Designing a minibinder for a Flavobacteriaceae lipocalin-like protein

The target is a lipocalin-like domain-containing protein from Flavobacteriaceae.

Target sequence: MKKTLILILTFSPLTLLGQHLKCCETEKEVESYLSGKWKIKNSDSKTVYHYWFENGKGNLEDFEPVENGEEVIVEDDHSFVEIVKYENGFKLKYTYLYGNWISELKYLNSKKLILITDGKETEYYKIEE

Starting binder sequence: SEDERLEKFIRKVREVVARVGSMSAEQIANIIEYLEFYIKYLEKRLKKGKLSPEERARAKRLAAVLREALEIFQKAYAAQ

Predicted structure:
Amino acid sequence: MKKTLILILTFSPLTLLGQHLKCCETEKEVESYLSGKWKIKNSDSKTVYHYWFENGKGNLEDFEPVENGEEVIVEDDHSFVEIVKYENGFKLKYTYLYGNWISELKYLNSKKLILITDGKETEYYKIEE
Amino acid sequence: SEDERLEKFIRKVREVVARVGSMSAEQIANIIEYLEFYIKYLEKRLKKGKLSPEERARAKRLAAVLREALEIFQKAYAAQ
Repeated sequence: MKKTLILILTFSPLTLLGQHLKCCETEKEVESYLSGKWKIKNSDSKTVYHYWFENGKGNLEDFEPVENGEEVIVEDDHSFVEIVKYENGFKLKYTYLYGNWISELKYLNSKKLILITDGKETEYYKIEE
Repeated sequence: SEDERLEKFIRKVREVVARVGSMSAEQIANIIEYLEFYIKYLEKRLKKGKLSPEERARAKRLAAVLREALEIFQKAYAAQ
């Protein structure tokens, strides 16, 4: 007695590909995979990095969850993120109250993010819901 | 609380405003860009978003503070 009714409503081939392979060819693919919540891998920090995009405009908020499910914003409550395509990849330009910085997007898929900022690599993992 | 976060951020903005006289043109330009992004973001939230009364009040308050700051930095930049 096998149910064959499968609601396959919104799987994009590009979304599935990005989950298993190094992303990306387009800014929209970067937006799709980057959106969500991330933590630094192998770090004692509790900081969560939440990215989301609205009409091509990127946002980043850093917060630290506490045990009761509340979120406490850490520093620089809200940054803006611009995806910049260049010849062989993407960069992320962040704008916040005290300045801006640029990180190179070294790796991105549905579970893993590697950014290079000022020559230093930082690896993140995506938080499962 | 969200109100505490808002007031903390407003305090940071006002501290930055207080330092405008010691900033380079590049620093002023960066802050203008940031303020413009944030104001536009808040205006979009206020127009399209389904905000609670509390969220709407916080967004309106923050937008007012950022507009005051933007005017100050725009004048400082023009004086370069």

Every structure here is computed, and every binding outcome is inferred from those models rather than measured.

Trial 1. What happens when the starting design, the initial baseline, receives E33R/F37R in helix 2? Prediction: The pair is expected to weaken binding. Binder Glu33 forms a salt bridge with target Lys93, whereas arginine, sharing the lysine's charge, finds no steady partner. Binder Phe37 rests on the target's strand residues Phe80 and Thr95, and Arg37 keeps only Phe80. Either loss could be responsible.

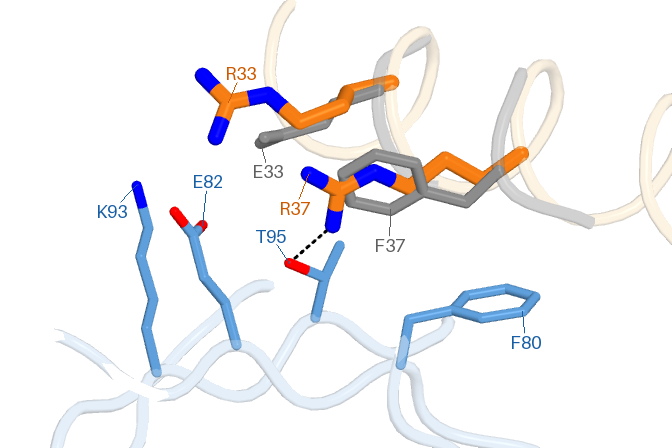
F37R and E33R near target Phe80, Lys93 and Thr95, with old side chains gray, new ones orange and target residues blue. Here and below, any dashes link polar atoms that lie close in one sampled model; some don't hold up in repeat predictions, and the text doesn't count them.

Trial 2. How does K12R/Y34F/R45K affect the baseline? Prediction: Binding weakens. In helix 1, Arg12 turns a glancing contact into a salt bridge with target Glu75. Phe34 preserves the tyrosine's packing against target Phe80, Thr95, Tyr96 and Leu97 but, lacking a hydroxyl, loses the hydrogen bond to the His78 backbone. Binder position 45 remains unengaged, and binder Phe9 leaves target Asp77. These losses may outweigh the new bridge.

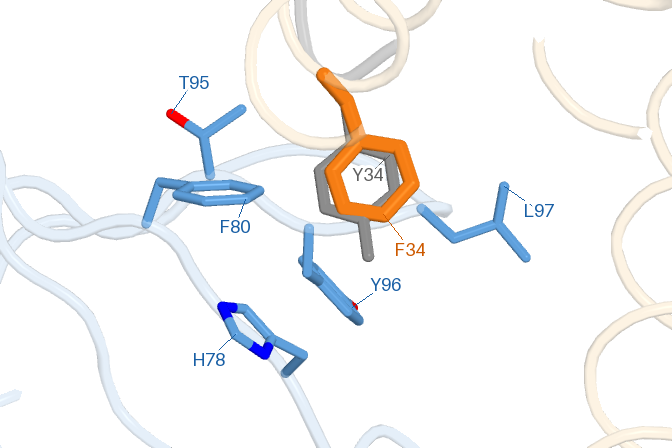
Y34F beside target His78, Phe80, Thr95, Tyr96 and Leu97.

Trial 3. What comes of F9E/K12A/K44R? Prediction: The mutations are expected to weaken binding greatly, and no reliable complex emerges. In the baseline, binder Phe9 lies against target Asp77, Lys12 skims the same acidic loop, and Lys44 grazes target Asn55. Adding a negative charge and removing a positive one beside that loop plausibly causes repulsion.

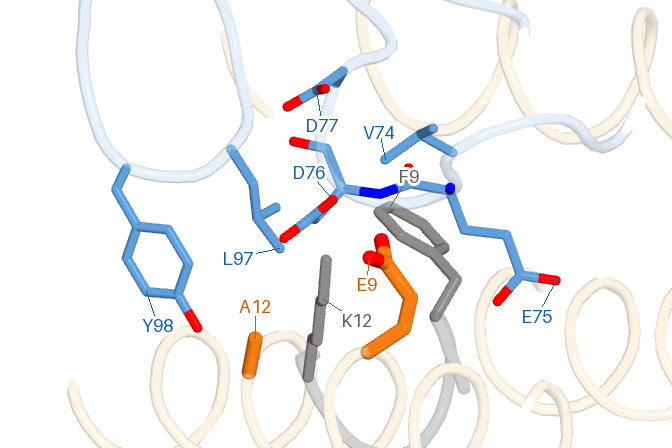
K12A and F9E near target Glu75, Asp76, Asp77 and Leu97.

Trial 4. What does E33P/Y38L/K44N do to helix 2? Prediction: Binding becomes much weaker, with the binder's placement uncertain. Proline removes the acid that pairs with target Lys93 and tends to disrupt helices. Leu38 replaces a ring that lies against target His78 and Phe80, while binder position 44 has little contact to lose. Damage to both helix and packing is a reasonable guess.

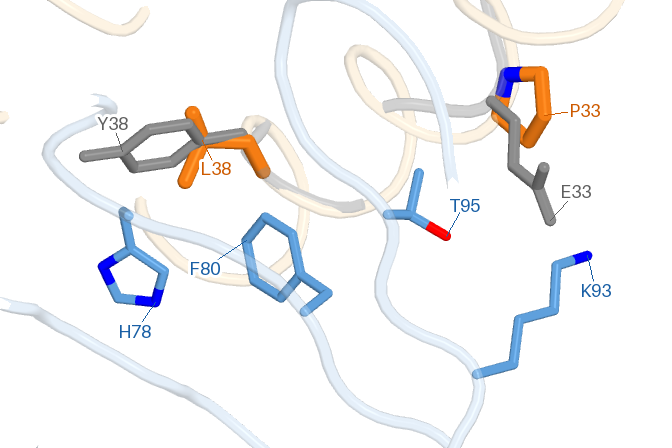
Y38L and E33P, overlaid on the baseline pose, near target His78, Phe80, Lys93 and Thr95.

Trial 5. How does the design fare with F37W/R45Y? Prediction: This combination is computed to weaken binding. The larger Trp37 retains target Phe80 but trades Thr95 for Lys57, suggesting that it sits differently from phenylalanine. Tyr45, like the arginine before it, has no lasting contact. Binder Lys48 gains a salt bridge with target Glu54, apparently too little to compensate.

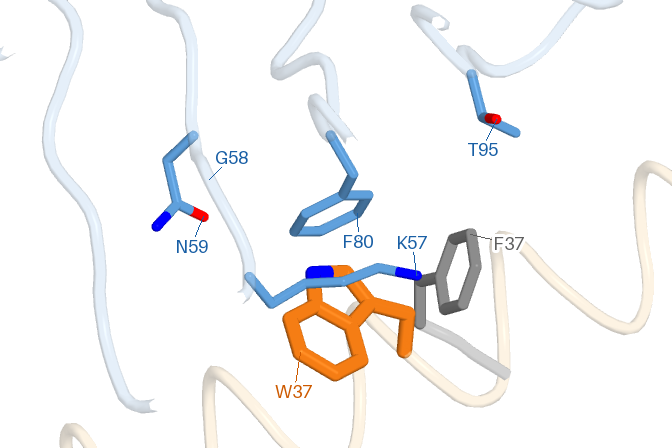
F37W among target Lys57, Asn59, Phe80 and Thr95.

Trial 6. What is the effect of F9K/K12R/E33D? Prediction: Binding weakens sharply. Binder Lys9 exchanges the old packing on target Asp77 for a salt bridge with Glu61, and binder Arg12 pairs with target Asp76 and hydrogen-bonds to Tyr98. The shorter Asp33, however, no longer holds target Lys93, and binder Asn30 loses its hydrogen bond to target Asn100. New charge pairs on helix 1 seem unable to replace what is lost.

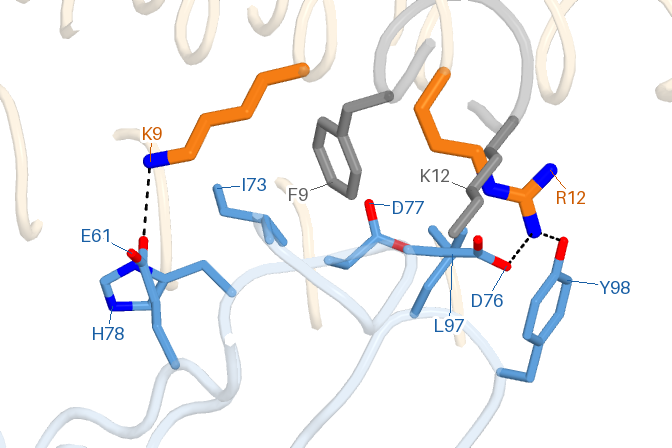
K12R and F9K near target Glu61, Asp76, Asp77 and Tyr98.

Trial 7. Where does F9Y/N30Y/Y34F lead? Prediction: It leads to weaker binding. Tyr9 only brushes target Asp77, and Phe34 again lacks the bond to the target's His78 backbone. Tyr30 hydrogen-bonds to the backbone of target Tyr96 and Gly99 but gives up the asparagine's link to Asn100. Elsewhere, binder Arg5 and Tyr41 gain polar contacts, but binder Val13 leaves target Leu97, Tyr41 leaves target His78, and binder Glu2 nears the like-charged target Glu71. No single cause stands out.

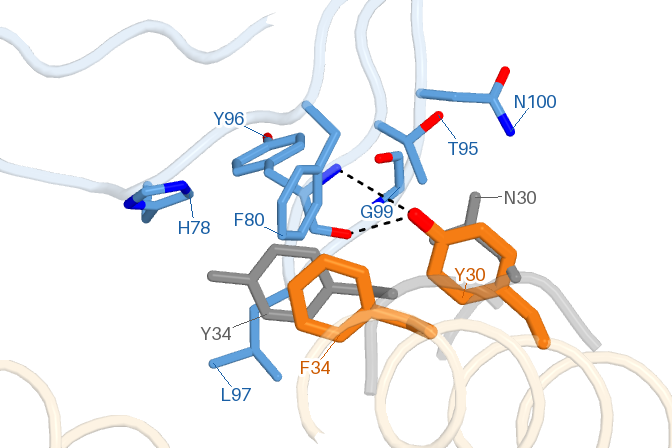
Y34F and N30Y with target His78, Phe80, Tyr96, Gly99 and Asn100.

Trial 8. What follows from K12R/Y41P? Prediction: The pair is expected to weaken binding severely, leaving no dependable docked structure. Binder Tyr41 normally nestles among target Trp52, Asn59, His78 and Phe80. Proline removes that broad contact and may bend helix 2. It is the likelier cause, since Arg12 engages the target's acidic loop in trials 2 and 6.

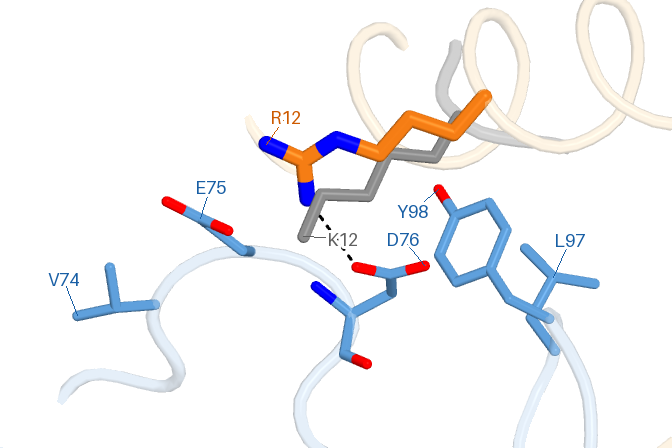
K12R near target Glu75, Asp76, Leu97 and Tyr98.

Trial 9. How does R5L/Y38G compare with the baseline? Prediction: Binding is far weaker, and the complex cannot be modelled with confidence. Binder Arg5 lies against target Ile73, a contact leucine might in principle maintain. Glycine, though, has no side chain to cover target His78 and Phe80 as Tyr38 does, and it makes helices less stable, so Y38G is the more obvious suspect.

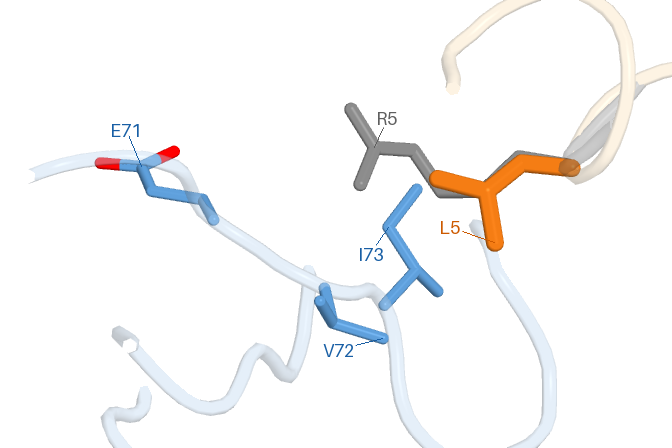
R5L, overlaid on the baseline pose, beside target Glu71, Val72 and Ile73.

Trial 10. What does I31Q/Y34L/Y41G bring? Prediction: The set is computed to weaken binding, and the binder docks differently. Gln31, like the isoleucine it replaces, only grazes the target around Leu97. Leu34 packs against target His78, Phe80 and Thr95 through Leu97, without the backbone hydrogen bond. Gly41 abandons the patch around target Trp52. Losing both tyrosines may be what lets the binder shift.

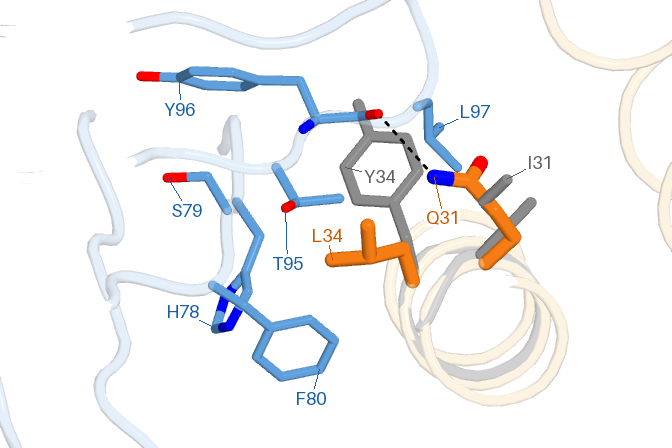
Y34L and I31Q near target His78, Phe80, Thr95 and Leu97, with the baseline binder overlaid on the variant's pose.

Trial 11. What happens with R5M/F9A/I31F? Prediction: Binding weakens drastically, and no clear binding arrangement is found. Met5 removes a positive charge near the target's acidic stretch, Ala9 removes the ring lying on target Asp77, and Phe31 adds bulk where isoleucine just reaches target Leu97. Helix 1 may lose its footing, though crowding at binder position 31 is also possible.

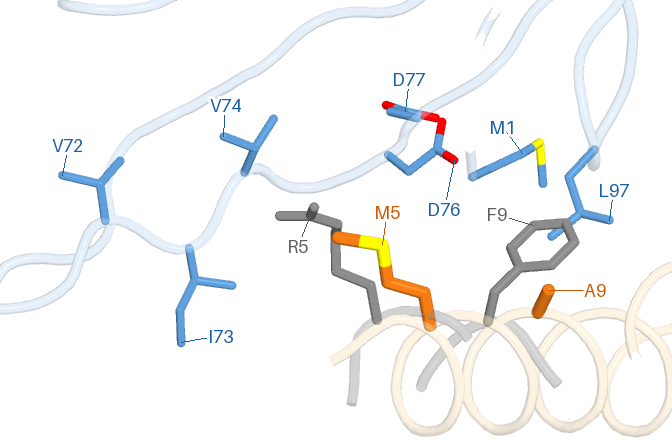
R5M and F9A near target Ile73, Asp76, Asp77 and Leu97.

Trial 12. How does the baseline respond to K12Q/R45N? Prediction: Binding is much weaker, with no trustworthy pose. The contacts explain little, since binder Lys12 only skims the target and Arg45 has no stable partner. Both mutations remove positive charge, so reduced attraction to an acidic target surface is one possibility.

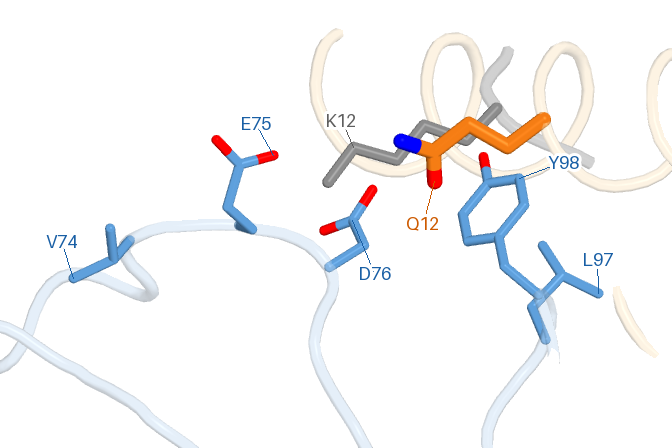
K12Q beside target Glu75, Asp76, Leu97 and Tyr98.

Trial 13. What results from F37L/K40D? Prediction: The pair is expected to strengthen binding. Leu37 keeps the phenylalanine's contacts with target Phe80 and Thr95 using a smaller side chain. Binder Glu33 now also rests on Thr95, while binder Val13 leaves target Leu97. Neither lysine nor aspartate at binder position 40 makes a steady contact. Leucine may fit better, or the charge reversal may suit nearby target Lys57; the trial cannot separate them. Both mutations enter the baseline.

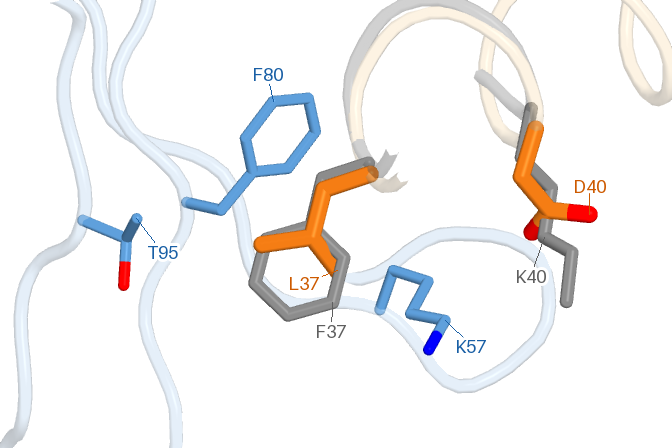
F37L and K40D with target Lys57, Phe80 and Thr95.

Trial 14. What does Y34L/R45N do to this baseline? Prediction: It greatly weakens binding and leaves the docking unresolved. Leucine can supply neither the aromatic ring of binder Tyr34 nor its hydrogen bond to the target's His78 backbone. In the updated baseline, binder Arg45 forms a salt bridge with target Glu54, which neutral asparagine cannot. Both losses could contribute.

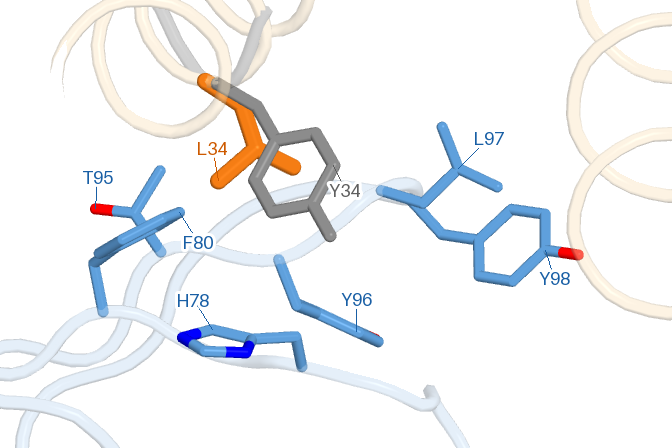
Y34L, overlaid on the baseline pose, among target His78, Phe80, Thr95 and Leu97.

Trial 15. How does R5L/Y34H/R45K turn out? Prediction: Binding weakens by a wide margin. In this baseline, binder Arg5 pairs with target Glu61 and packs against Ile73; Leu5 does neither. His34 retains the tyrosine's packing but misses the target's His78 backbone, and Lys45 drops the bridge to target Glu54 despite keeping its charge. Side-chain reach, and not just charge or ring shape, appears to matter.

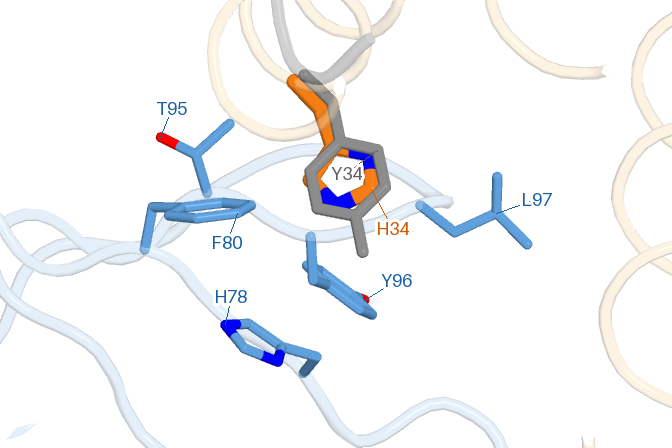
Y34H beside target His78, Phe80, Thr95, Tyr96 and Leu97.

Trial 16. What is the outcome of K8R/K44R/K75R? Prediction: These mutations are computed to strengthen binding. In helix 1, Arg8 forms a salt bridge with target Asp76, where lysine had no steady partner. Arg44 goes from grazing target Asn55 to pairing with Glu54, though it also approaches the positive Lys57. Binder Asp40 now bridges to Lys57, perhaps easing that repulsion. Arg75, in helix 3, stays unengaged. The new bridges probably explain the gain, and all three mutations join the baseline.

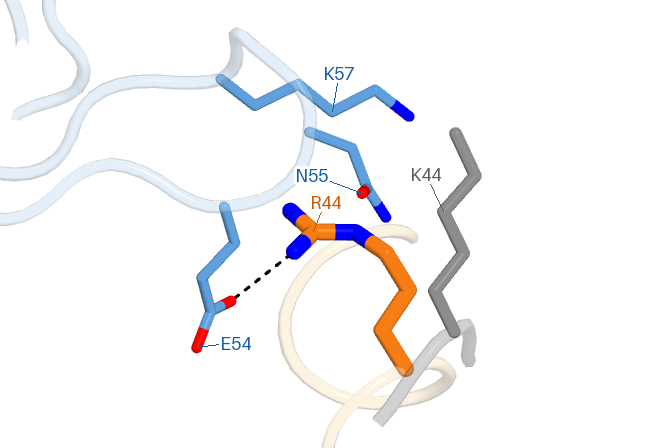
K44R near target Glu54, Asn55 and Lys57.

Trial 17. What comes of R5N/Y34L? Prediction: Binding is far weaker, and the binder has no convincing placement. Asn5 shortens and neutralizes the side chain lying on target Ile73, while Leu34 removes the ring and hydroxyl that engage target Phe80 and His78. The recently added arginines apparently cannot make up for this pair of changes.

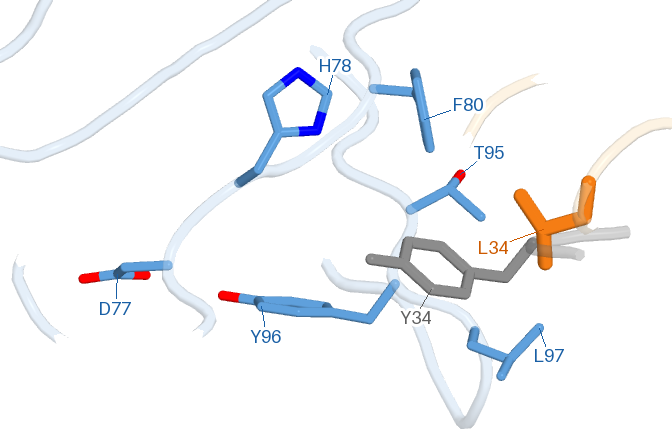
Y34L near target His78, Phe80, Thr95, Tyr96 and Leu97.

Trial 18. How does the baseline fare with R8Y/N30M/Y41T? Prediction: The combination is expected to weaken binding heavily. Tyr8 loses the salt bridge to target Asp76. Met30 merely brushes target Asn100, without the asparagine's hydrogen bonds to it and Gly99. The small Thr41 keeps target Phe80 but loses Trp52, Asn59 and His78. Binder Val13 regains target Leu97, while binder Glu33 leaves target Thr95. The damage is probably spread across the interface.

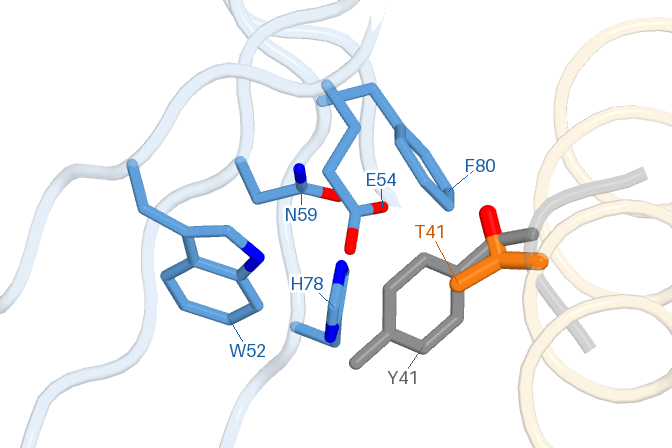
Y41T among target Trp52, Asn59, His78 and Phe80.

The best design is the baseline from trial 16, carrying K8R/F37L/K40D/K44R/K75R. It is predicted to bind much more strongly than the start, with a confidently modelled interface.

Final binder sequence: SEDERLERFIRKVREVVARVGSMSAEQIANIIEYLELYIDYLERRLKKGKLSPEERARAKRLAAVLREALEIFQRAYAAQ

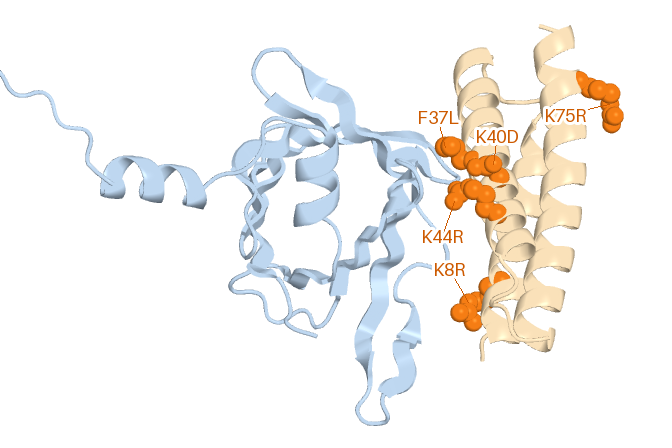
The whole final complex, with the target pale blue, the binder pale orange and side chains that differ from the start as orange spheres.

What does this target want from a binder? The predictions favor a helix 2 that covers target Phe80 and its neighbors. Binder Tyr34 supplies a ring for packing and a hydroxyl for the His78 backbone, Tyr38 covers His78 and Phe80, and Tyr41 extends to Trp52 and Asn59. Position 37 appears to suit a moderate hydrophobic side chain such as leucine. Binder Asn30 hydrogen-bonds to target Gly99 and Asn100, while binder Val16 rests on the target's Leu97 and Tyr98 loop.

Around this core, the models favor complementary charges with enough reach. Binder Glu33 and Asp40 meet target Lys93 and Lys57, respectively. Binder Arg8 and Lys12 pair with target Asp76, and binder Arg44 and Lys48 with target Glu54. Binder Arg5 and Phe9 lie against target Ile73 and Asp76 in the final model.

The predictions argue against replacing the interface tyrosines, putting proline or glycine in helix 2, using arginine or tryptophan at 37, shortening or reversing the acid at 33, and removing positive charge near the target's acidic patches. Every trial combines mutations, so these preferences are inferences from patterns rather than isolated effects.